Side-chain requirements for a nanobody against a cupin domain

A protein surface that mixes acidic, basic and nonpolar side chains poses a problem of both charge and shape: a binder must cover the nonpolar groups while leaving the polar ones with suitable partners. The target here, a cupin type-2 domain-containing protein from Chloroflexota, presents such a surface across its strands and loops. All structures and binding outcomes below are computer predictions, and none has been measured.

Target sequence: MTILNKKDPEILGPGVERHEIVSGDTGADSLSVAEVNVDSDSTVPTHLHPTEEAMVITEGQLEAVIGDQVVSVSAGQTVYAPAGVKHGFKNISGSKASILAIFPTGKVERTLVD

Starting nanobody sequence: QVQLVESGGGLVQAGGSLRLSCAASGIILRNLDVAWYRQDPGKQRALVARIAVDGVTVYDDSVKGRFTISRDNAKNTVHLQMNSLKPEDTAVYYCNAFNLIRNRDYWGQGTQVTVSS

Residues are numbered sequentially along each chain, without an antibody numbering scheme. Every mutation is in the binder, and each variant is compared with the parent sequence, meaning the best design up to that point. The starting nanobody cannot be placed reliably on the target.

Trial 1 tests R50V, replacing a long, positive CDR2 side chain that has no established contacts with a short, branched one. Once this variant is considered, binding is expected to decrease relative to the parent sequence. Its placement is also uncertain, so no contact explains the loss, and R50 is kept.

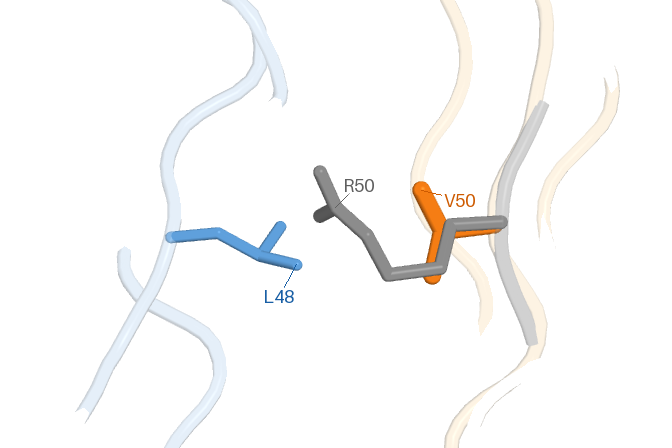
R50V near target L48, with the old binder laid onto the new pose; in close-ups the old side chain is gray, the new one orange and target residues blue. Only one of the repeated predictions is pictured each time, with dashes for its possible hydrogen bonds; some don't hold up in repeat predictions, and the text doesn't count them.

Trial 2 tests V56F, putting an aromatic ring in place of a CDR2 valine with no known partner. The mutation leaves predicted binding about where it was. The extra nonpolar surface yields no dependable pose, and V56 stays.

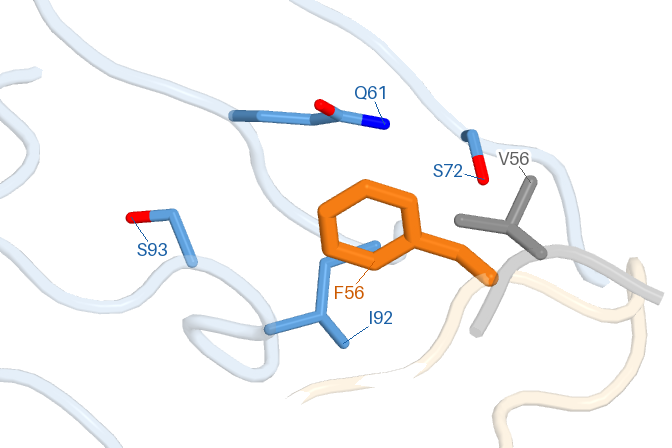
V56F with target Q61, S72, I92 and S93.

Trial 3 tests L100I in CDR3, moving the branch point of a side chain whose contacts are likewise undefined. The change is predicted to be roughly neutral for binding. With neither design firmly placed, this says little about the preferred shape, and leucine is retained.

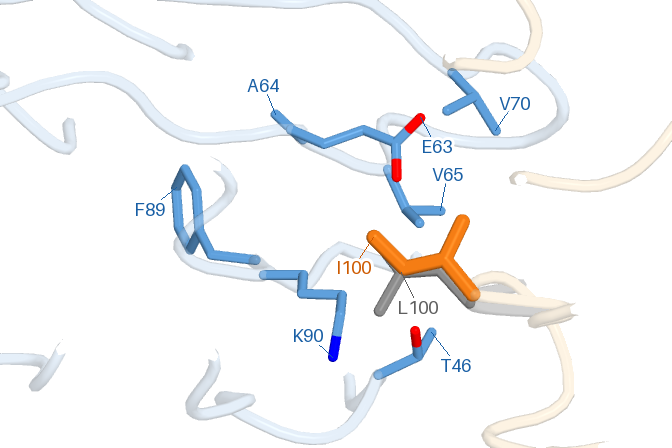
L100I with target residues including T46, E63, V65, F89 and K90.

Trial 4 tests D33W, exchanging a small CDR1 acid with no assigned contacts for the largest aromatic side chain. The variant is predicted to bind worse. The complex remains too uncertain to show why, and the mutation is dropped.

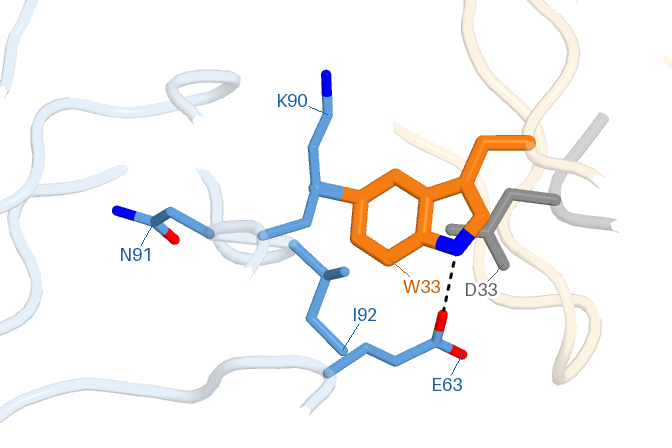
D33W with target E63, K90, N91 and I92.

Trial 5 tests D33R, which reverses the charge of the same aspartate and lengthens it. With this variant, binding is expected to fall below that of the parent sequence. No reliable interface emerges to explain the result, and D33 remains.

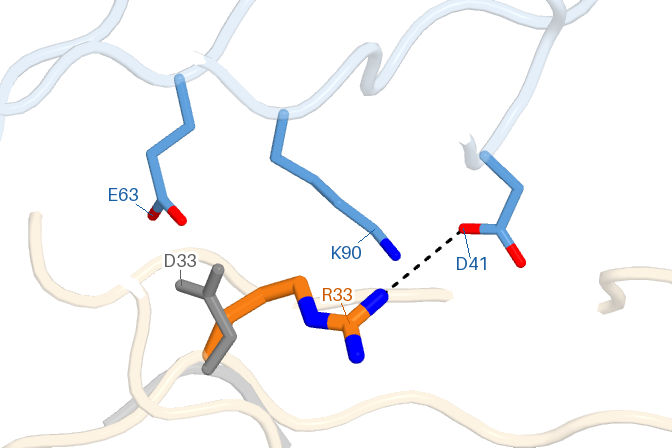
D33R with target D41, E63 and K90.

Trial 6 tests L100F, replacing the still unplaced CDR3 leucine with a larger, rigid ring. This pushes predicted binding downward. The variant has no trustworthy pose from which to read a cause, and it is set aside.

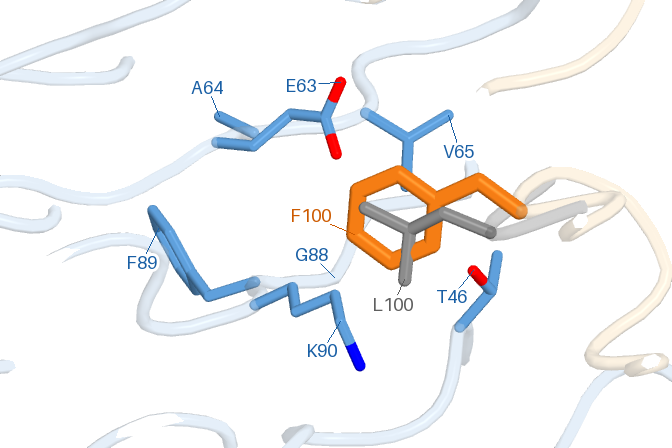
L100F with target residues including T46, E63, V65, F89 and K90.

Trial 7 tests N103D, turning a CDR3 amide with no defined partner into an acid of similar shape. The change is predicted to destabilize binding. Contacts again offer no explanation, and the starting design is still the parent sequence.

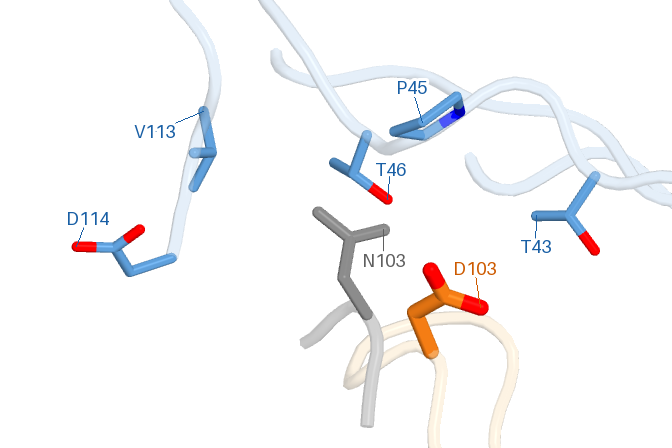
N103D with target T43, P45, T46, V113 and D114.

Trial 8 tests F98L, reducing a CDR3 phenylalanine of unknown contacts to an aliphatic side chain. The variant is predicted to bind far better. The binder now takes a well-defined position, with L98 lying against target K90. Lysine has a hydrocarbon stem that leucine can cover, and the smaller side chain may let the loop settle where the ring did not. F98L is carried forward.

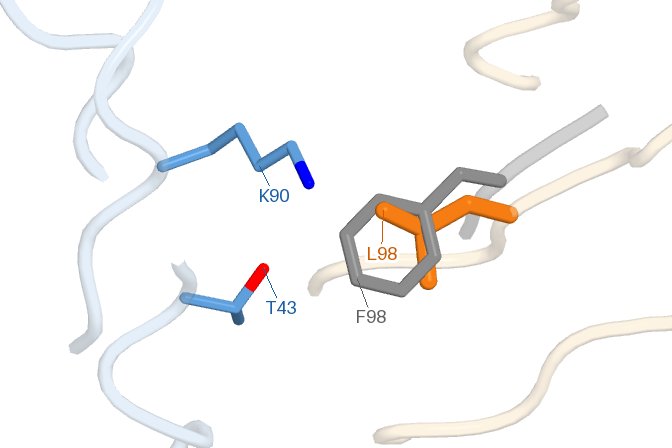
F98L with target T43 and K90.

Trial 9 tests I101F in CDR3. In the new parent sequence, I101 rests against target V65, D68, V70 and K86. Once phenylalanine takes its place, binding is expected to decrease sharply. The defined pose is lost, which suggests that this patch of valines and charged neighbors accommodates a compact branched group better than a broad ring. I101 is kept.

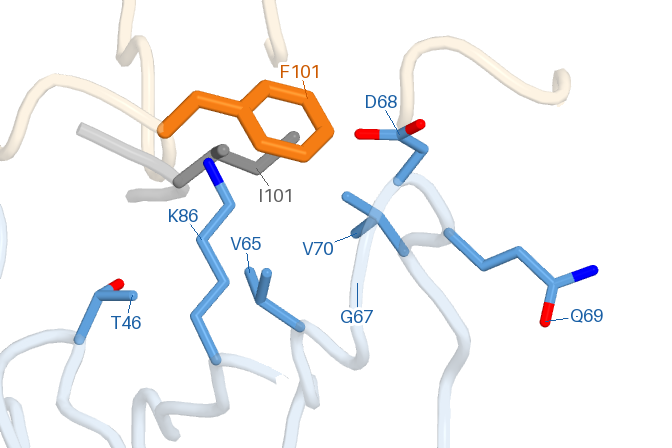
I101F with target residues including V65, D68, V70 and K86.

Trial 10 tests N103I. Binder N103 lies against target P45 and T46 and hydrogen-bonds to the backbone of T46 and V113. The mutation pushes predicted binding far downward, and the binder can no longer be placed with confidence. Isoleucine has no polar side-chain atoms, so it probably leaves those backbone groups without a partner. The asparagine stays.

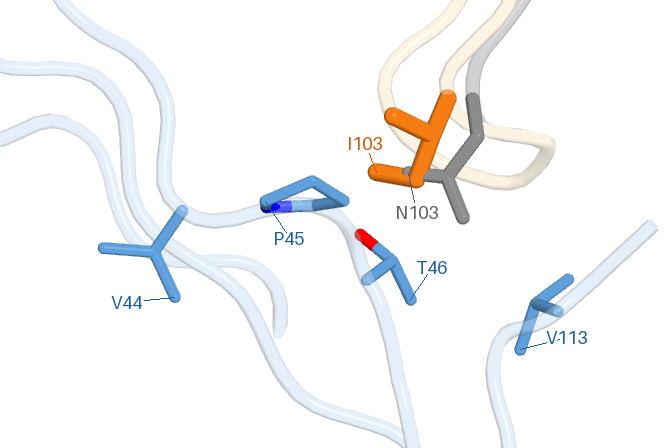
N103I with target V44, P45, T46 and V113, the variant laid onto the earlier design's pose.

Trial 11 tests R50E. Binder R50 forms a salt bridge with target D41 while sitting near the similarly charged K90. The reversal is predicted to be strongly destabilizing for binding, and no dependable pose survives. Attraction to D41 appears to matter more than relief from K90, in keeping with the earlier decline on removing this arginine. R50 is retained.

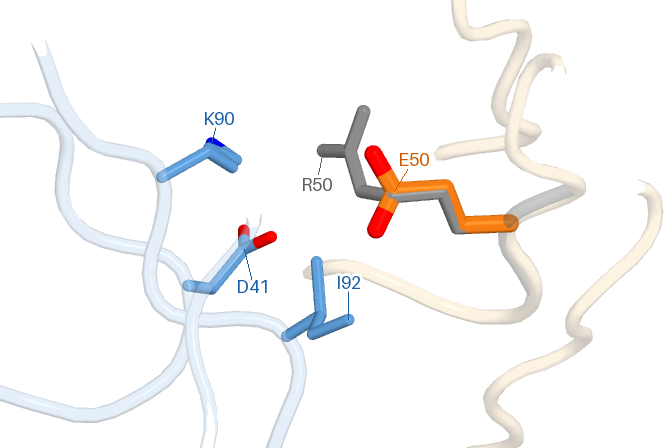
R50E with target D41, K90 and I92, the variant laid onto the earlier design's pose.

Trial 12 tests N103D on the F98L background, where the asparagine bonds to the target backbone at T46 and V113. The variant is predicted to bind far worse, and its position becomes uncertain. An amide can both donate and accept hydrogen bonds, whereas a carboxylate only accepts and is costly to shield from water. Similar shape therefore seems insufficient, and the mutation is discarded.

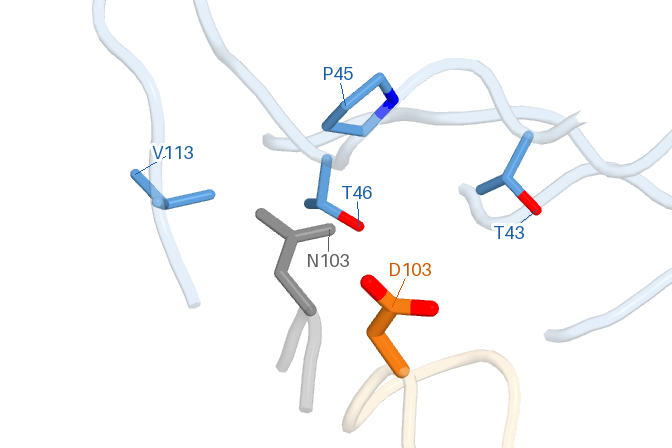
N103D with target T43, P45, T46 and V113.

Trial 13 tests D33F. Binder D33 sits close to target E63, placing negative charges side by side. With phenylalanine there, binding is expected to decrease relative to the parent sequence. F33 contacts E63 and V70, but binder V53 loses its backbone hydrogen bond to E63, and binder L100 loses contact with K90. Bulk probably disturbs the neighbors enough to outweigh removal of the charge, which would also fit the tryptophan and arginine results. D33 remains.

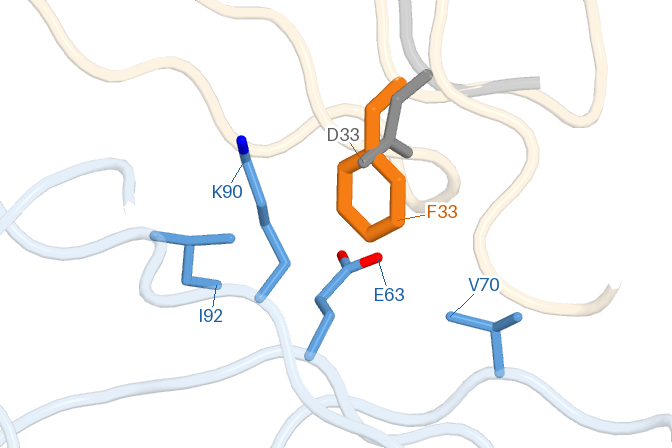
D33F with target E63, V70, K90 and I92.

Trial 14 tests D54A in CDR2. This aspartate hydrogen-bonds to target S72 and also lies near the acidic E63. The mutation pushes predicted binding far upward. A54 makes a backbone hydrogen bond to E63 and touches E63, V71 and S72, while binder V53 gains contact with V70 and binder V56 with I92. Removing the repulsion likely lets CDR2 lie closer, more than repaying the lost bond to S72. D54A joins F98L in the parent sequence.

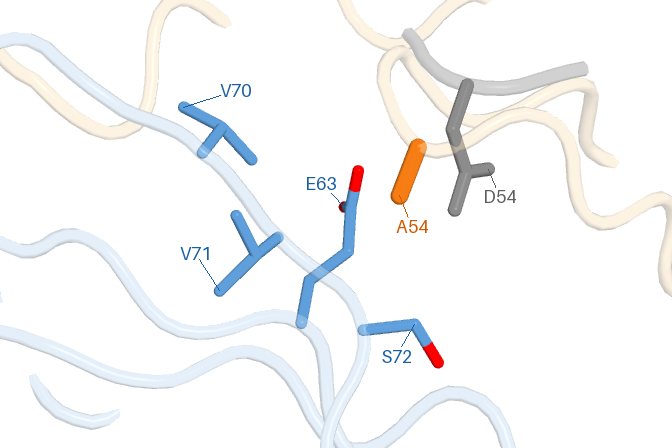
D54A with target E63, V70, V71 and S72.

Trial 15 tests N103Q, extending by one carbon the amide that sits on target P45 and T46 and bonds to the T46 and V113 backbone. The change is predicted to be strongly destabilizing for binding. Q103 keeps those backbone bonds and adds a hydrogen bond to T46, but no longer touches P45. Binder L100 loses its backbone bond to T46, and binder V53 and A54 lose contact with V70 and V71, respectively. The longer side chain probably satisfies its own partners by shifting the rest of the binder, so N103 is kept.

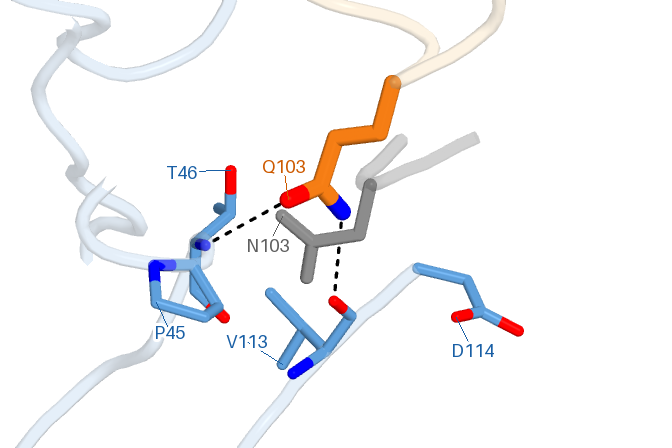
N103Q with target P45, T46, V113 and D114.

Trial 16 tests L100F on the current parent sequence, where L100 lies against target E63, V65 and K90 and makes a backbone hydrogen bond to T46. The variant is predicted to bind far worse. It has no reliable pose, and the ring may be too large or rigid for the space between these residues. Leucine stays.

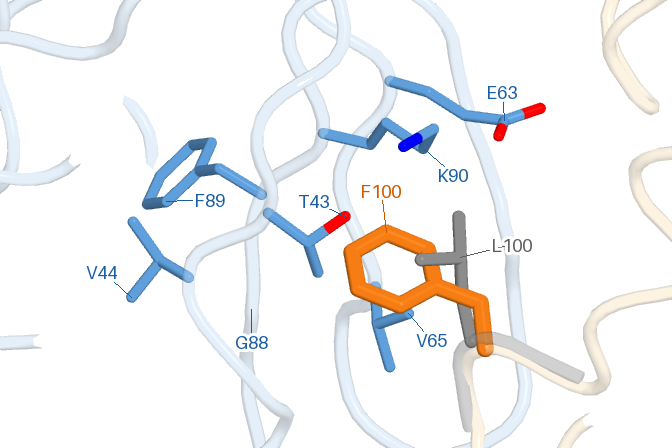
L100F with target residues including E63, V65, F89 and K90.

Trial 17 tests R50E with D54A present, the arginine still paired with target D41 and close to K90. Once this variant is considered, binding is expected to decrease. A pose persists this time: E50 and binder D33 both form salt bridges with K90, but E50 sits near the negative D41, and binder A54 loses contact with V71. The new pairings apparently do not make up for turning attraction to D41 into repulsion. R50 is retained.

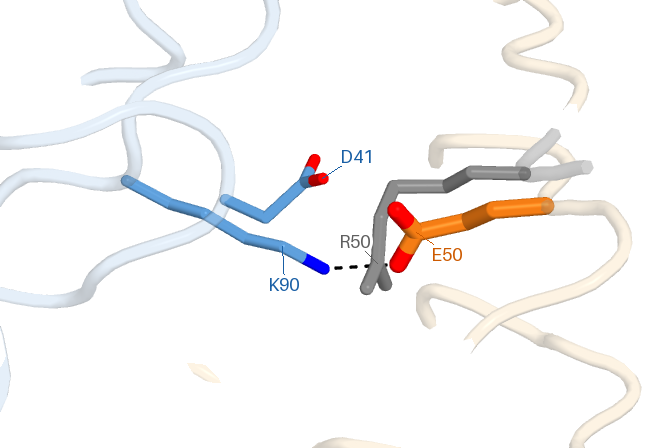
R50E with target D41 and K90.

Trial 18 tests L100S, placing a small hydroxyl side chain where leucine covers target E63, V65 and K90. This pushes predicted binding far downward, and the binder's placement becomes unreliable. Serine probably leaves too much nonpolar surface uncovered. Together with the phenylalanine losses and the neutral isoleucine result in the starting design, this points to a medium-sized aliphatic residue, and L100 is kept.

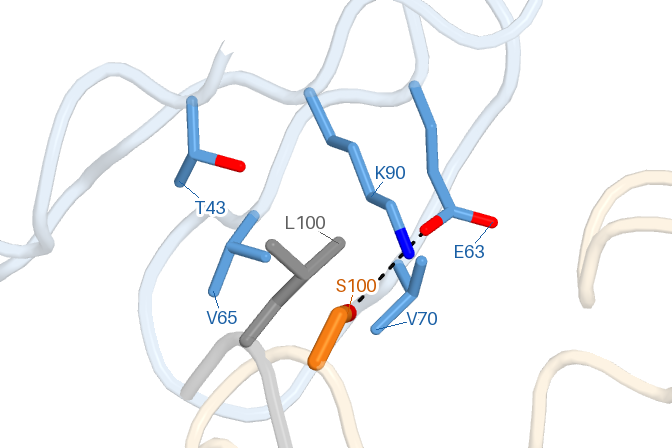
L100S with target T43, E63, V65, V70 and K90.

Trial 19 tests D33S, substituting a small neutral side chain for the aspartate beside target E63. The change is predicted to stabilize binding. S33 hydrogen-bonds to E63 and binder L100 gains contact with F89, although binder A54 gives up its bond to E63 and its contacts with V71 and S72. Serine likely turns a repulsion into a hydrogen bond without the bulk of tryptophan, arginine or phenylalanine. D33S is carried forward.

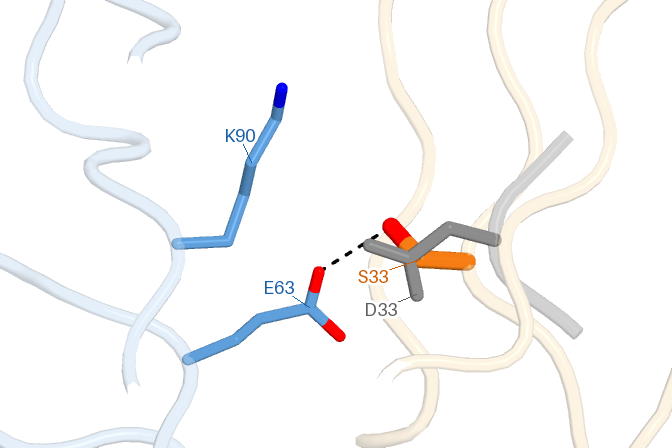
D33S with target E63 and K90.

The best design overall combines F98L, D54A and D33S. It has a confidently modelled interface and is predicted to bind far better than the starting nanobody.

Final nanobody sequence: QVQLVESGGGLVQAGGSLRLSCAASGIILRNLSVAWYRQDPGKQRALVARIAVAGVTVYDDSVKGRFTISRDNAKNTVHLQMNSLKPEDTAVYYCNALNLIRNRDYWGQGTQVTVSS

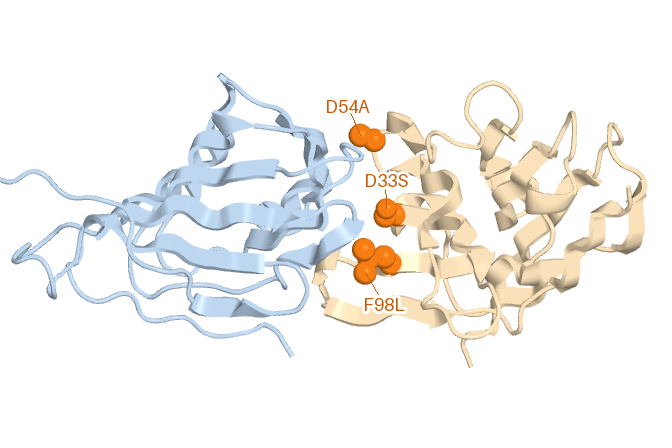
The final complex, with the target pale blue, the binder pale orange and the side chains that differ from the start as orange spheres.

For this target, the predictions favor a CDR3 with medium-sized aliphatic side chains: leucine at 98 against target K90, leucine at 100 against E63, V65, F89 and K90, and isoleucine at 101 against V65, D68, V70 and K86. Phenylalanine is disfavored at each of these positions, as is serine at 100. Position 103 favors the short, neutral amide of asparagine, which reaches the target backbone at T46 and V113; the longer, acidic and nonpolar replacements all lower predicted binding.

Around the target's acids, the predictions favor arginine at binder position 50 to pair with D41, even with K90 nearby, and small uncharged residues near E63: serine at 33 and alanine at 54. Because A54 ends without contacts of its own, its value probably lies in the charge it removes. Support comes from binder framework residues Y37 and L47 at D41, from A52 at E63, from V53 at E63 and V70, and from V56 and V58 at I92, although only V56 among these is varied. The main features to avoid are negative charge facing D41 or E63, bulk at position 33, and added contacts that come at the expense of neighboring ones.